Target, the uncharacterized protein YkvR from Bacillus subtilis: MKTLRLNNVTLEMAAYQEESEPKRKIAFTLNVTSETYHDIAVLLYEKTFNVEVPERDLAFRGEMTNYSTSLTNLYEPGAVSEFYIEITEIDKNADS

Starting antibody Fv, numbered sequentially along its heavy (H:) and light (L:) chains: VH: QITLKESGPTLVKPTQTLTLTCTFSGFSLSTVGMQVSWIRQPPGKALEWLASIYFNDNKRYNPSLKSRLTVTKDTSKNQVVLTMTNMDPVDTATYYCARADRFVIDYWGQGTLVTVSS VL: DIQMTQSPSSLSTSVGDRVTITCRASQDVDDNLAWYQQKPGKAPKLLIYDATTLQSGVASRFSGSGSGTDFTFTISSLQPEDVATYFCQQYLPLPLTFGQGTKLEIK

Backbone model:
Amino acid sequence: MKTLRLNNVTLEMAAYQEESEPKRKIAFTLNVTSETYHDIAVLLYEKTFNVEVPERDLAFRGEMTNYSTSLTNLYEPGAVSEFYIEITEIDKNADS
Amino acid sequence: QITLKESGPTLVKPTQTLTLTCTFSGFSLSTVGMQVSWIRQPPGKALEWLASIYFNDNKRYNPSLKSRLTVTKDTSKNQVVLTMTNMDPVDTATYYCARADRFVIDYWGQGTLVTVSS
Amino acid sequence: DIQMTQSPSSLSTSVGDRVTITCRASQDVDDNLAWYQQKPGKAPKLLIYDATTLQSGVASRFSGSGSGTDFTFTISSLQPEDVATYFCQQYLPLPLTFGQGTKLEIK
Repeated sequence: MKTLRLNNVTLEMAAYQEESEPKRKIAFTLNVTSETYHDIAVLLYEKTFNVEVPERDLAFRGEMTNYSTSLTNLYEPGAVSEFYIEITEIDKNADS
Repeated sequence: QITLKESGPTLVKPTQTLTLTCTFSGFSLSTVGMQVSWIRQPPGKALEWLASIYFNDNKRYNPSLKSRLTVTKDTSKNQVVLTMTNMDPVDTATYYCARADRFVIDYWGQGTLVTVSS
Repeated sequence: DIQMTQSPSSLSTSVGDRVTITCRASQDVDDNLAWYQQKPGKAPKLLIYDATTLQSGVASRFSGSGSGTDFTFTISSLQPEDVATYFCQQYLPLPLTFGQGTKLEIK
């Protein structure tokens, strides 16, 4: 299981895959509980991130280009939902 | 029980378009993390990944073949369709569809041999 | 693209023998490595994923080890029904890539 940092918030990915063409992208899953949901939801609301995957020596600025969750009632204590997320590298504009 | 089966023509002529259908049962392609992938194996050669279609309708293609491939799904029929244009004799291979769950291919169809010749 | 190189390409050995097949990735694929068994005319079957995890319903004589670039698949005691082609596959970066396969036969 690989460690992910989004805007310096550390997460543990349950599954992970990457691609570099046409743009750098990561795809991953998170297991989200009723206890962690709020902090994760607030983080993902940022929509753009400084992305780090230390085990892969990977760092880039990215935007969330896909977001899906399993249908689970997280208001119940102990419930677990699977989040599927893709983050794609942002093209820098001409003045960068 | 999870099964996948490939169907379509077994003989095509050079320049024609190949259309293959994967019909599956025992799972839904709408489940988070589910994918269906197309993989081929030319006689005596390694398997080659062609395309994947994800539960959320995202599509990924092998870059070496991207201009020739289209993958679509029909979730109401439990089907995925691969289209490959401009077929050539070097495309002769056994074509497989397979399920992946969170990036791991875990169930394969039995495959269908497609021969490309005049 | 990641090249997956298997060794040996074919192997002939006796029932009860230990079988070892190796797979080398041209670049680090962490533990995103699967092993498959395919018998002639049959669908491939997943045996091992994440380099070392045995798929549910797979016999315990099958095992995998390694991480990064060097991976090993082992059959602890060969059975007659294990005659097949075995291949590895990496799924860390796209495109997905496969080893060329190892054909296993019984003497």

All structures and all effects of sequence changes described here were predicted by computation, not measured.

The first candidate, L:Tyr91Asn in CDR-L3, left predicted binding unchanged, and the starting design remained the reference. Both residues hydrogen-bonded to target Gln17 through their backbone, which may explain why the aromatic ring was dispensable.

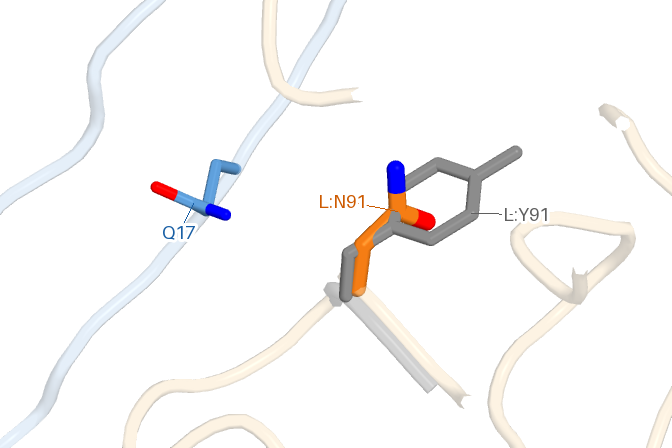
L:Tyr91Asn beside target Gln17, with the old side chain in gray, the new one in orange and target residues in blue. Only one of the repeated predictions is pictured each time, with dashes for its possible hydrogen bonds; only those that persist from model to model count as bonds in the text.

H:Arg60Glu in CDR-H2 greatly reduced predicted binding and was discarded. The arginine had formed salt bridges with target Glu19 and Glu86, despite lying near the positive Lys25. With glutamate, the antibody could not be placed reliably on the target. A negative charge facing these acidic residues was probably repelled.

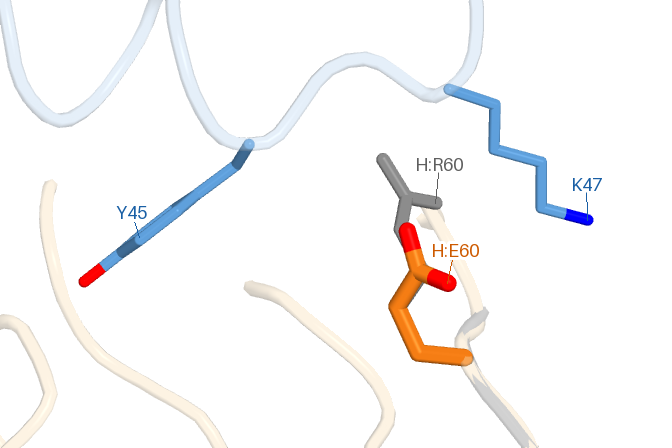
H:Arg60Glu, with the old binder laid onto the new pose and target Tyr45 and Lys47 drawn.

With H:Val32Leu in CDR-H1, predicted affinity was higher, and this candidate became the reference. Valine had rested against target Thr69 and Ser70. Leucine kept Thr69, gave up Ser70 and reached Ser68, Glu82 and Tyr84, so its extra length seemed to cover the target's strands better. Elsewhere, H:Tyr54 gained a hydrogen bond to target Gln17 and L:Asp28 a salt bridge with Arg56, while H:Arg102 lost its packing against Glu82.

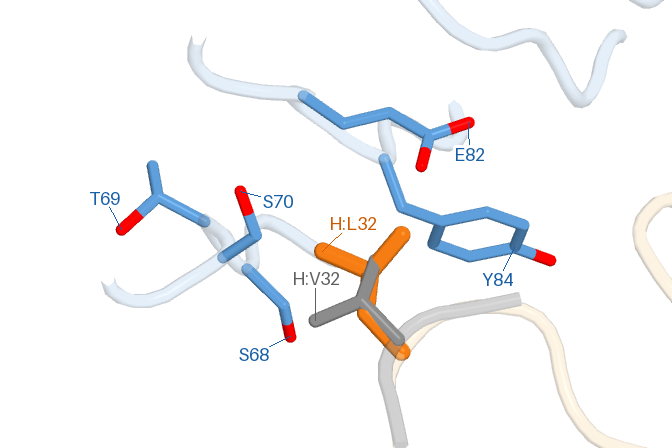
H:Val32Leu among target Ser68, Thr69, Ser70, Glu82 and Tyr84.

H:Gln35Glu, also in CDR-H1, came out level in the prediction and was not kept. Neither residue touched the target consistently. Some hydrogen bonds shifted without net benefit: H:Asn56 switched from target Asn66 to Glu86, and H:Tyr54 let go of Gln17.

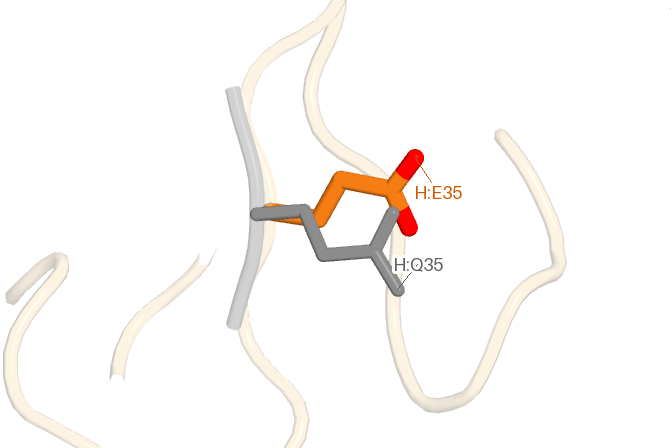
H:Gln35Glu, with no target residue near enough to be drawn.

L:Asn32Glu in CDR-L1 slightly improved predicted binding and was carried forward. Asparagine had hydrogen-bonded to the backbone of target Tyr16, whereas glutamate formed a salt bridge with Lys2. H:Arg102 also regained its packing against target Glu82. The gain may have been small because one polar interaction was traded for another.

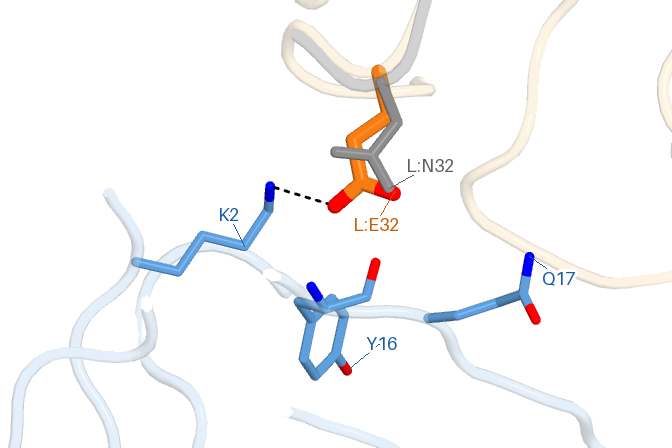
L:Asn32Glu with target Lys2, Tyr16 and Gln17.

Predicted affinity was lower with H:Arg102Leu in CDR-H3, so the arginine stayed. It had lain against target Glu82 and paired with its charge, while leucine touched Thr29 instead. The hydrogen bond from H:Tyr54 to target Gln17 and a salt bridge from L:Asp31 to Lys2 also disappeared. Nonpolar contact was apparently a poor substitute for the charge pair here.

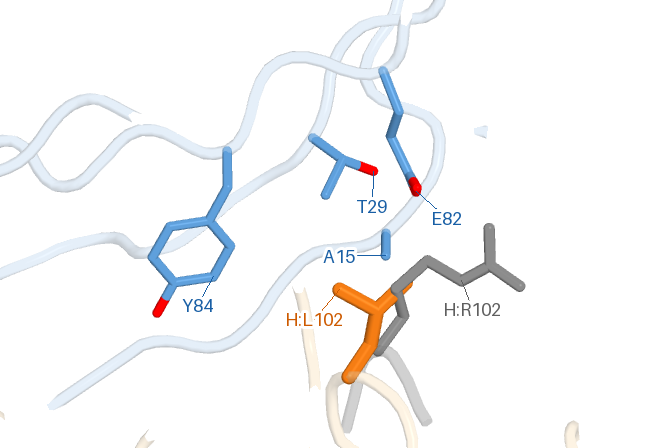
H:Arg102Leu with target Ala15, Thr29, Glu82 and Tyr84.

The replacement L:Asp30Tyr in CDR-L1 made no appreciable difference to predicted binding, and the reference stood. In the reference, aspartate formed salt bridges with target Lys2 and Arg56. Tyrosine lay against Lys2, Glu55 and Arg56 and hydrogen-bonded to Glu55. These new contacts seemed only to repay the loss of the salt bridges.

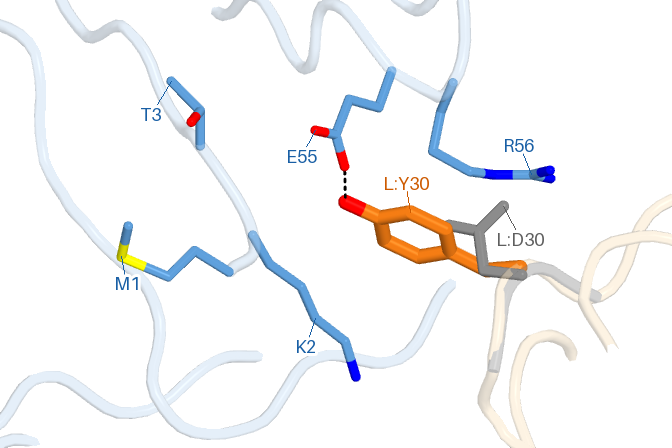
L:Asp30Tyr with target Met1, Lys2, Thr3, Glu55 and Arg56.

For H:Asn58His in CDR-H2, predicted affinity was about the same, and the replacement was set aside. Histidine preserved the asparagine's hydrogen bond to target Glu86 and added packing and a hydrogen bond with Asn66. The contacts did not explain why these additions brought no gain.

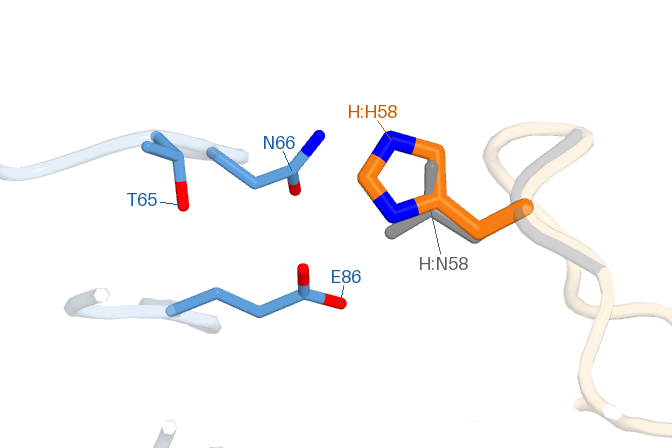
H:Asn58His near target Thr65, Asn66 and Glu86.

H:Val104Ile in CDR-H3 left predicted binding unchanged and was not adopted. Neither side chain had a lasting contact with the target, so the added methylene group presumably had little to offer. Small gains elsewhere, such as H:Tyr54 settling against target Tyr84, made no evident difference.

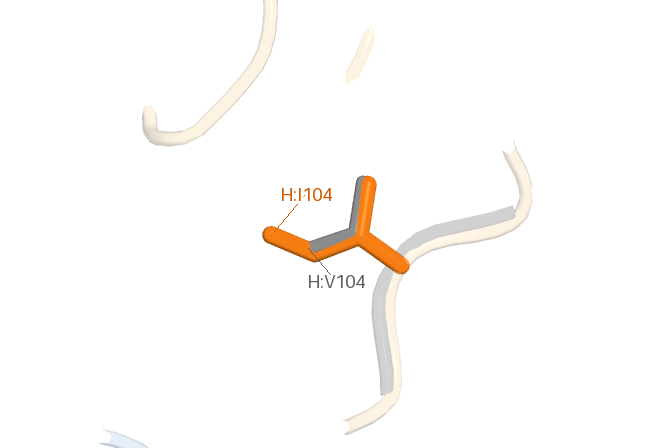
H:Val104Ile, shown without target residues because none lay close enough.

L:Leu94Tyr in CDR-L3 came out far behind in the prediction and was dropped. Leucine had fitted against target Gln17 and Glu19 while its backbone hydrogen-bonded to the backbone of Glu18. Tyrosine still touched Gln17 and Glu19 and added a hydrogen bond to Gln17, but the link between the backbones was gone. So were the salt bridges from H:Arg60 to target Glu86 and from L:Asp30 to Arg56. The bulkier ring may have pushed the loop off the target strand and disturbed the seating of both chains.

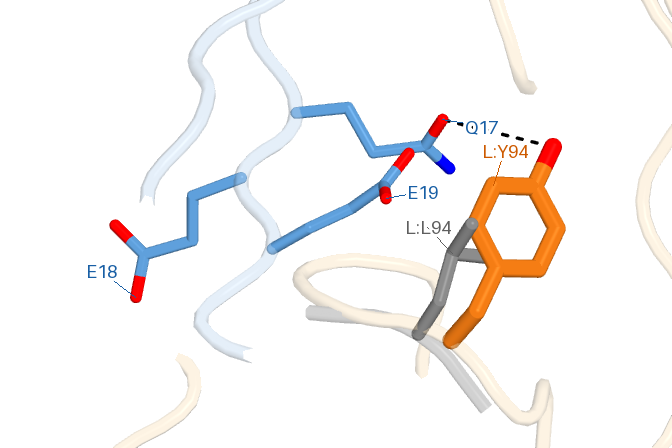
L:Leu94Tyr alongside target Gln17, Glu18 and Glu19.

The candidate carrying L:Asp30Trp in CDR-L1 came out ahead in the prediction and became the reference. Tryptophan gave up the aspartate's salt bridges but lay against the same target residues, Lys2 and Arg56, as well as Tyr16, Val53 and Glu55. H:Arg60 also came into contact with target Lys25. Unlike tyrosine at this position, the larger indole reached Tyr16 and Val53, and covering that nonpolar surface plausibly turned an even trade into a gain.

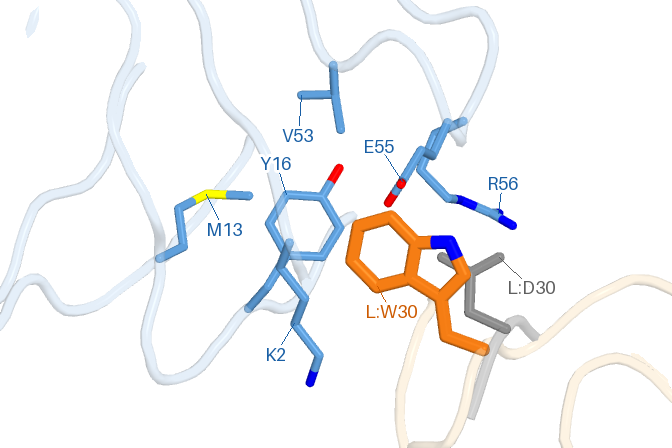
L:Asp30Trp with target Lys2, Met13, Tyr16, Val53, Glu55 and Arg56.

With H:Arg60His in CDR-H2, predicted binding was essentially unchanged, and arginine was retained. The salt bridges to target Glu19 and Glu86 gave way to a hydrogen bond with Glu19, and L:Pro93 gained contact with Glu18. Histidine, being mostly neutral, probably also eased the repulsion from target Lys25. Taken with the glutamate result, this suggested that avoiding a negative charge here mattered more than supplying a positive one.

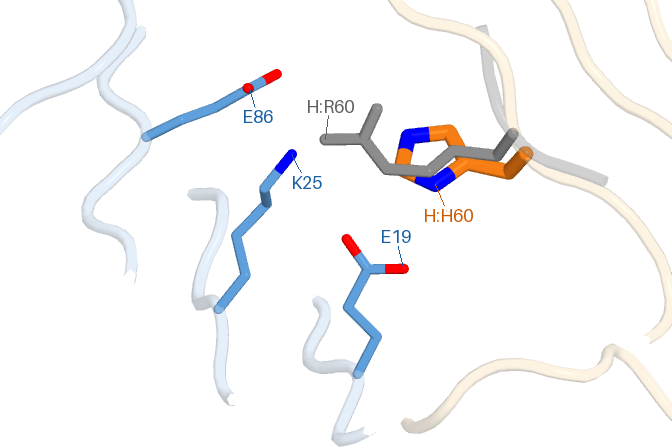
H:Arg60His facing target Glu19, Lys25 and Glu86.

H:Asn58Leu in CDR-H2 roughly matched the reference in predicted affinity and was not taken further. Leucine lost the hydrogen bond to target Glu86 and leaned on Asn66, while H:Asn56 stopped packing against Asn66 and H:Arg60 against Lys25. Since asparagine, histidine and leucine fared alike, this position's bond to Glu86 appeared to be optional.

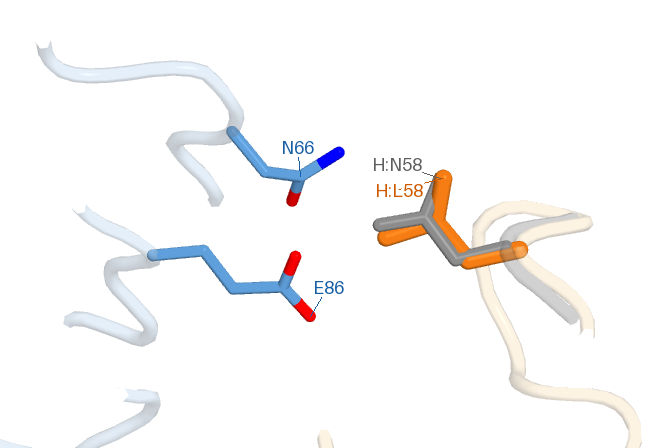
H:Asn58Leu near target Asn66 and Glu86.

H:Leu32Val, a return to the starting residue in CDR-H1, reduced predicted binding, so leucine was kept. Valine still touched target Ser68 and Thr69 but fell short of Glu82 and Tyr84. This supported the idea that leucine's reach mattered, even after the light chain had changed.

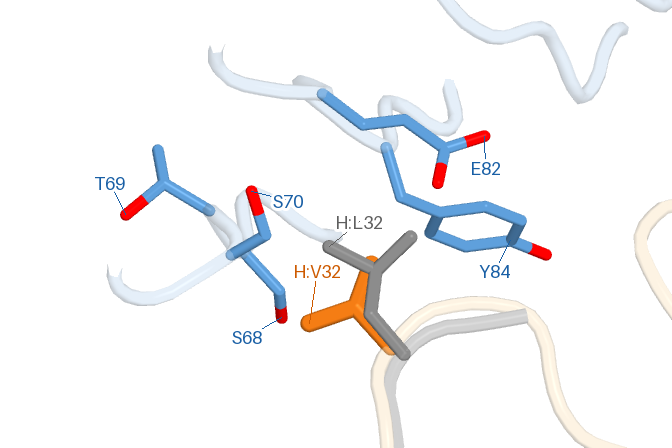
H:Leu32Val among target Ser68, Thr69, Ser70, Glu82 and Tyr84.

The best design overall was H:Val32Leu/L:Asp30Trp/L:Asn32Glu. It came out far ahead of the starting antibody in the prediction, and its interface was modelled with confidence.

Its sequence: VH: QITLKESGPTLVKPTQTLTLTCTFSGFSLSTLGMQVSWIRQPPGKALEWLASIYFNDNKRYNPSLKSRLTVTKDTSKNQVVLTMTNMDPVDTATYYCARADRFVIDYWGQGTLVTVSS VL: DIQMTQSPSSLSTSVGDRVTITCRASQDVWDELAWYQQKPGKAPKLLIYDATTLQSGVASRFSGSGSGTDFTFTISSLQPEDVATYFCQQYLPLPLTFGQGTKLEIK

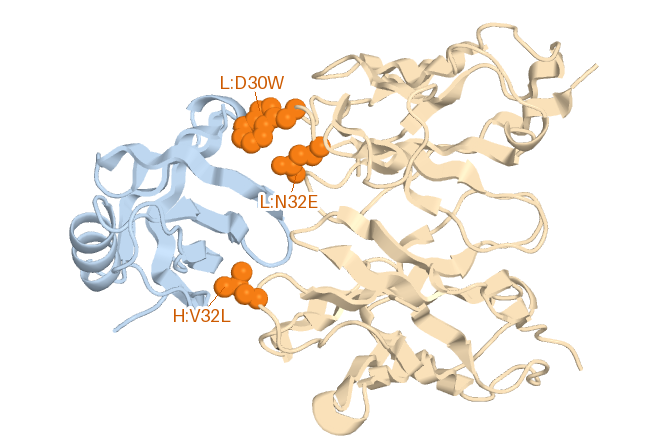
The whole final complex, with the target in pale blue, the binder in pale orange and the side chains of H:Val32Leu/L:Asp30Trp/L:Asn32Glu as orange spheres.

In the light chain, the predictions favored a large aromatic at L:30, where tryptophan reached target Tyr16 and Val53, and, more mildly, an acidic residue at L:32 that joined L:Asp31 in pairing with target Lys2. In the heavy chain, they favored an aliphatic side chain at H:32 long enough to reach target Glu82 and Tyr84, arginine at H:102 opposite Glu82, and arginine or histidine at H:60 opposite Glu19. The modelled interface also rested on the backbones of L:Leu92 and L:Leu94 bonding to target Glu18, and on H:Phe55 and H:Phe103 against target Tyr84, although of these only L:Leu94 was varied.

The predictions went most strongly against glutamate at H:60 and tyrosine at L:94, and also against leucine at H:102 and the shorter valine at H:32. The replacements tried at H:35, H:58, H:104 and L:91 were tolerated but brought no predicted benefit.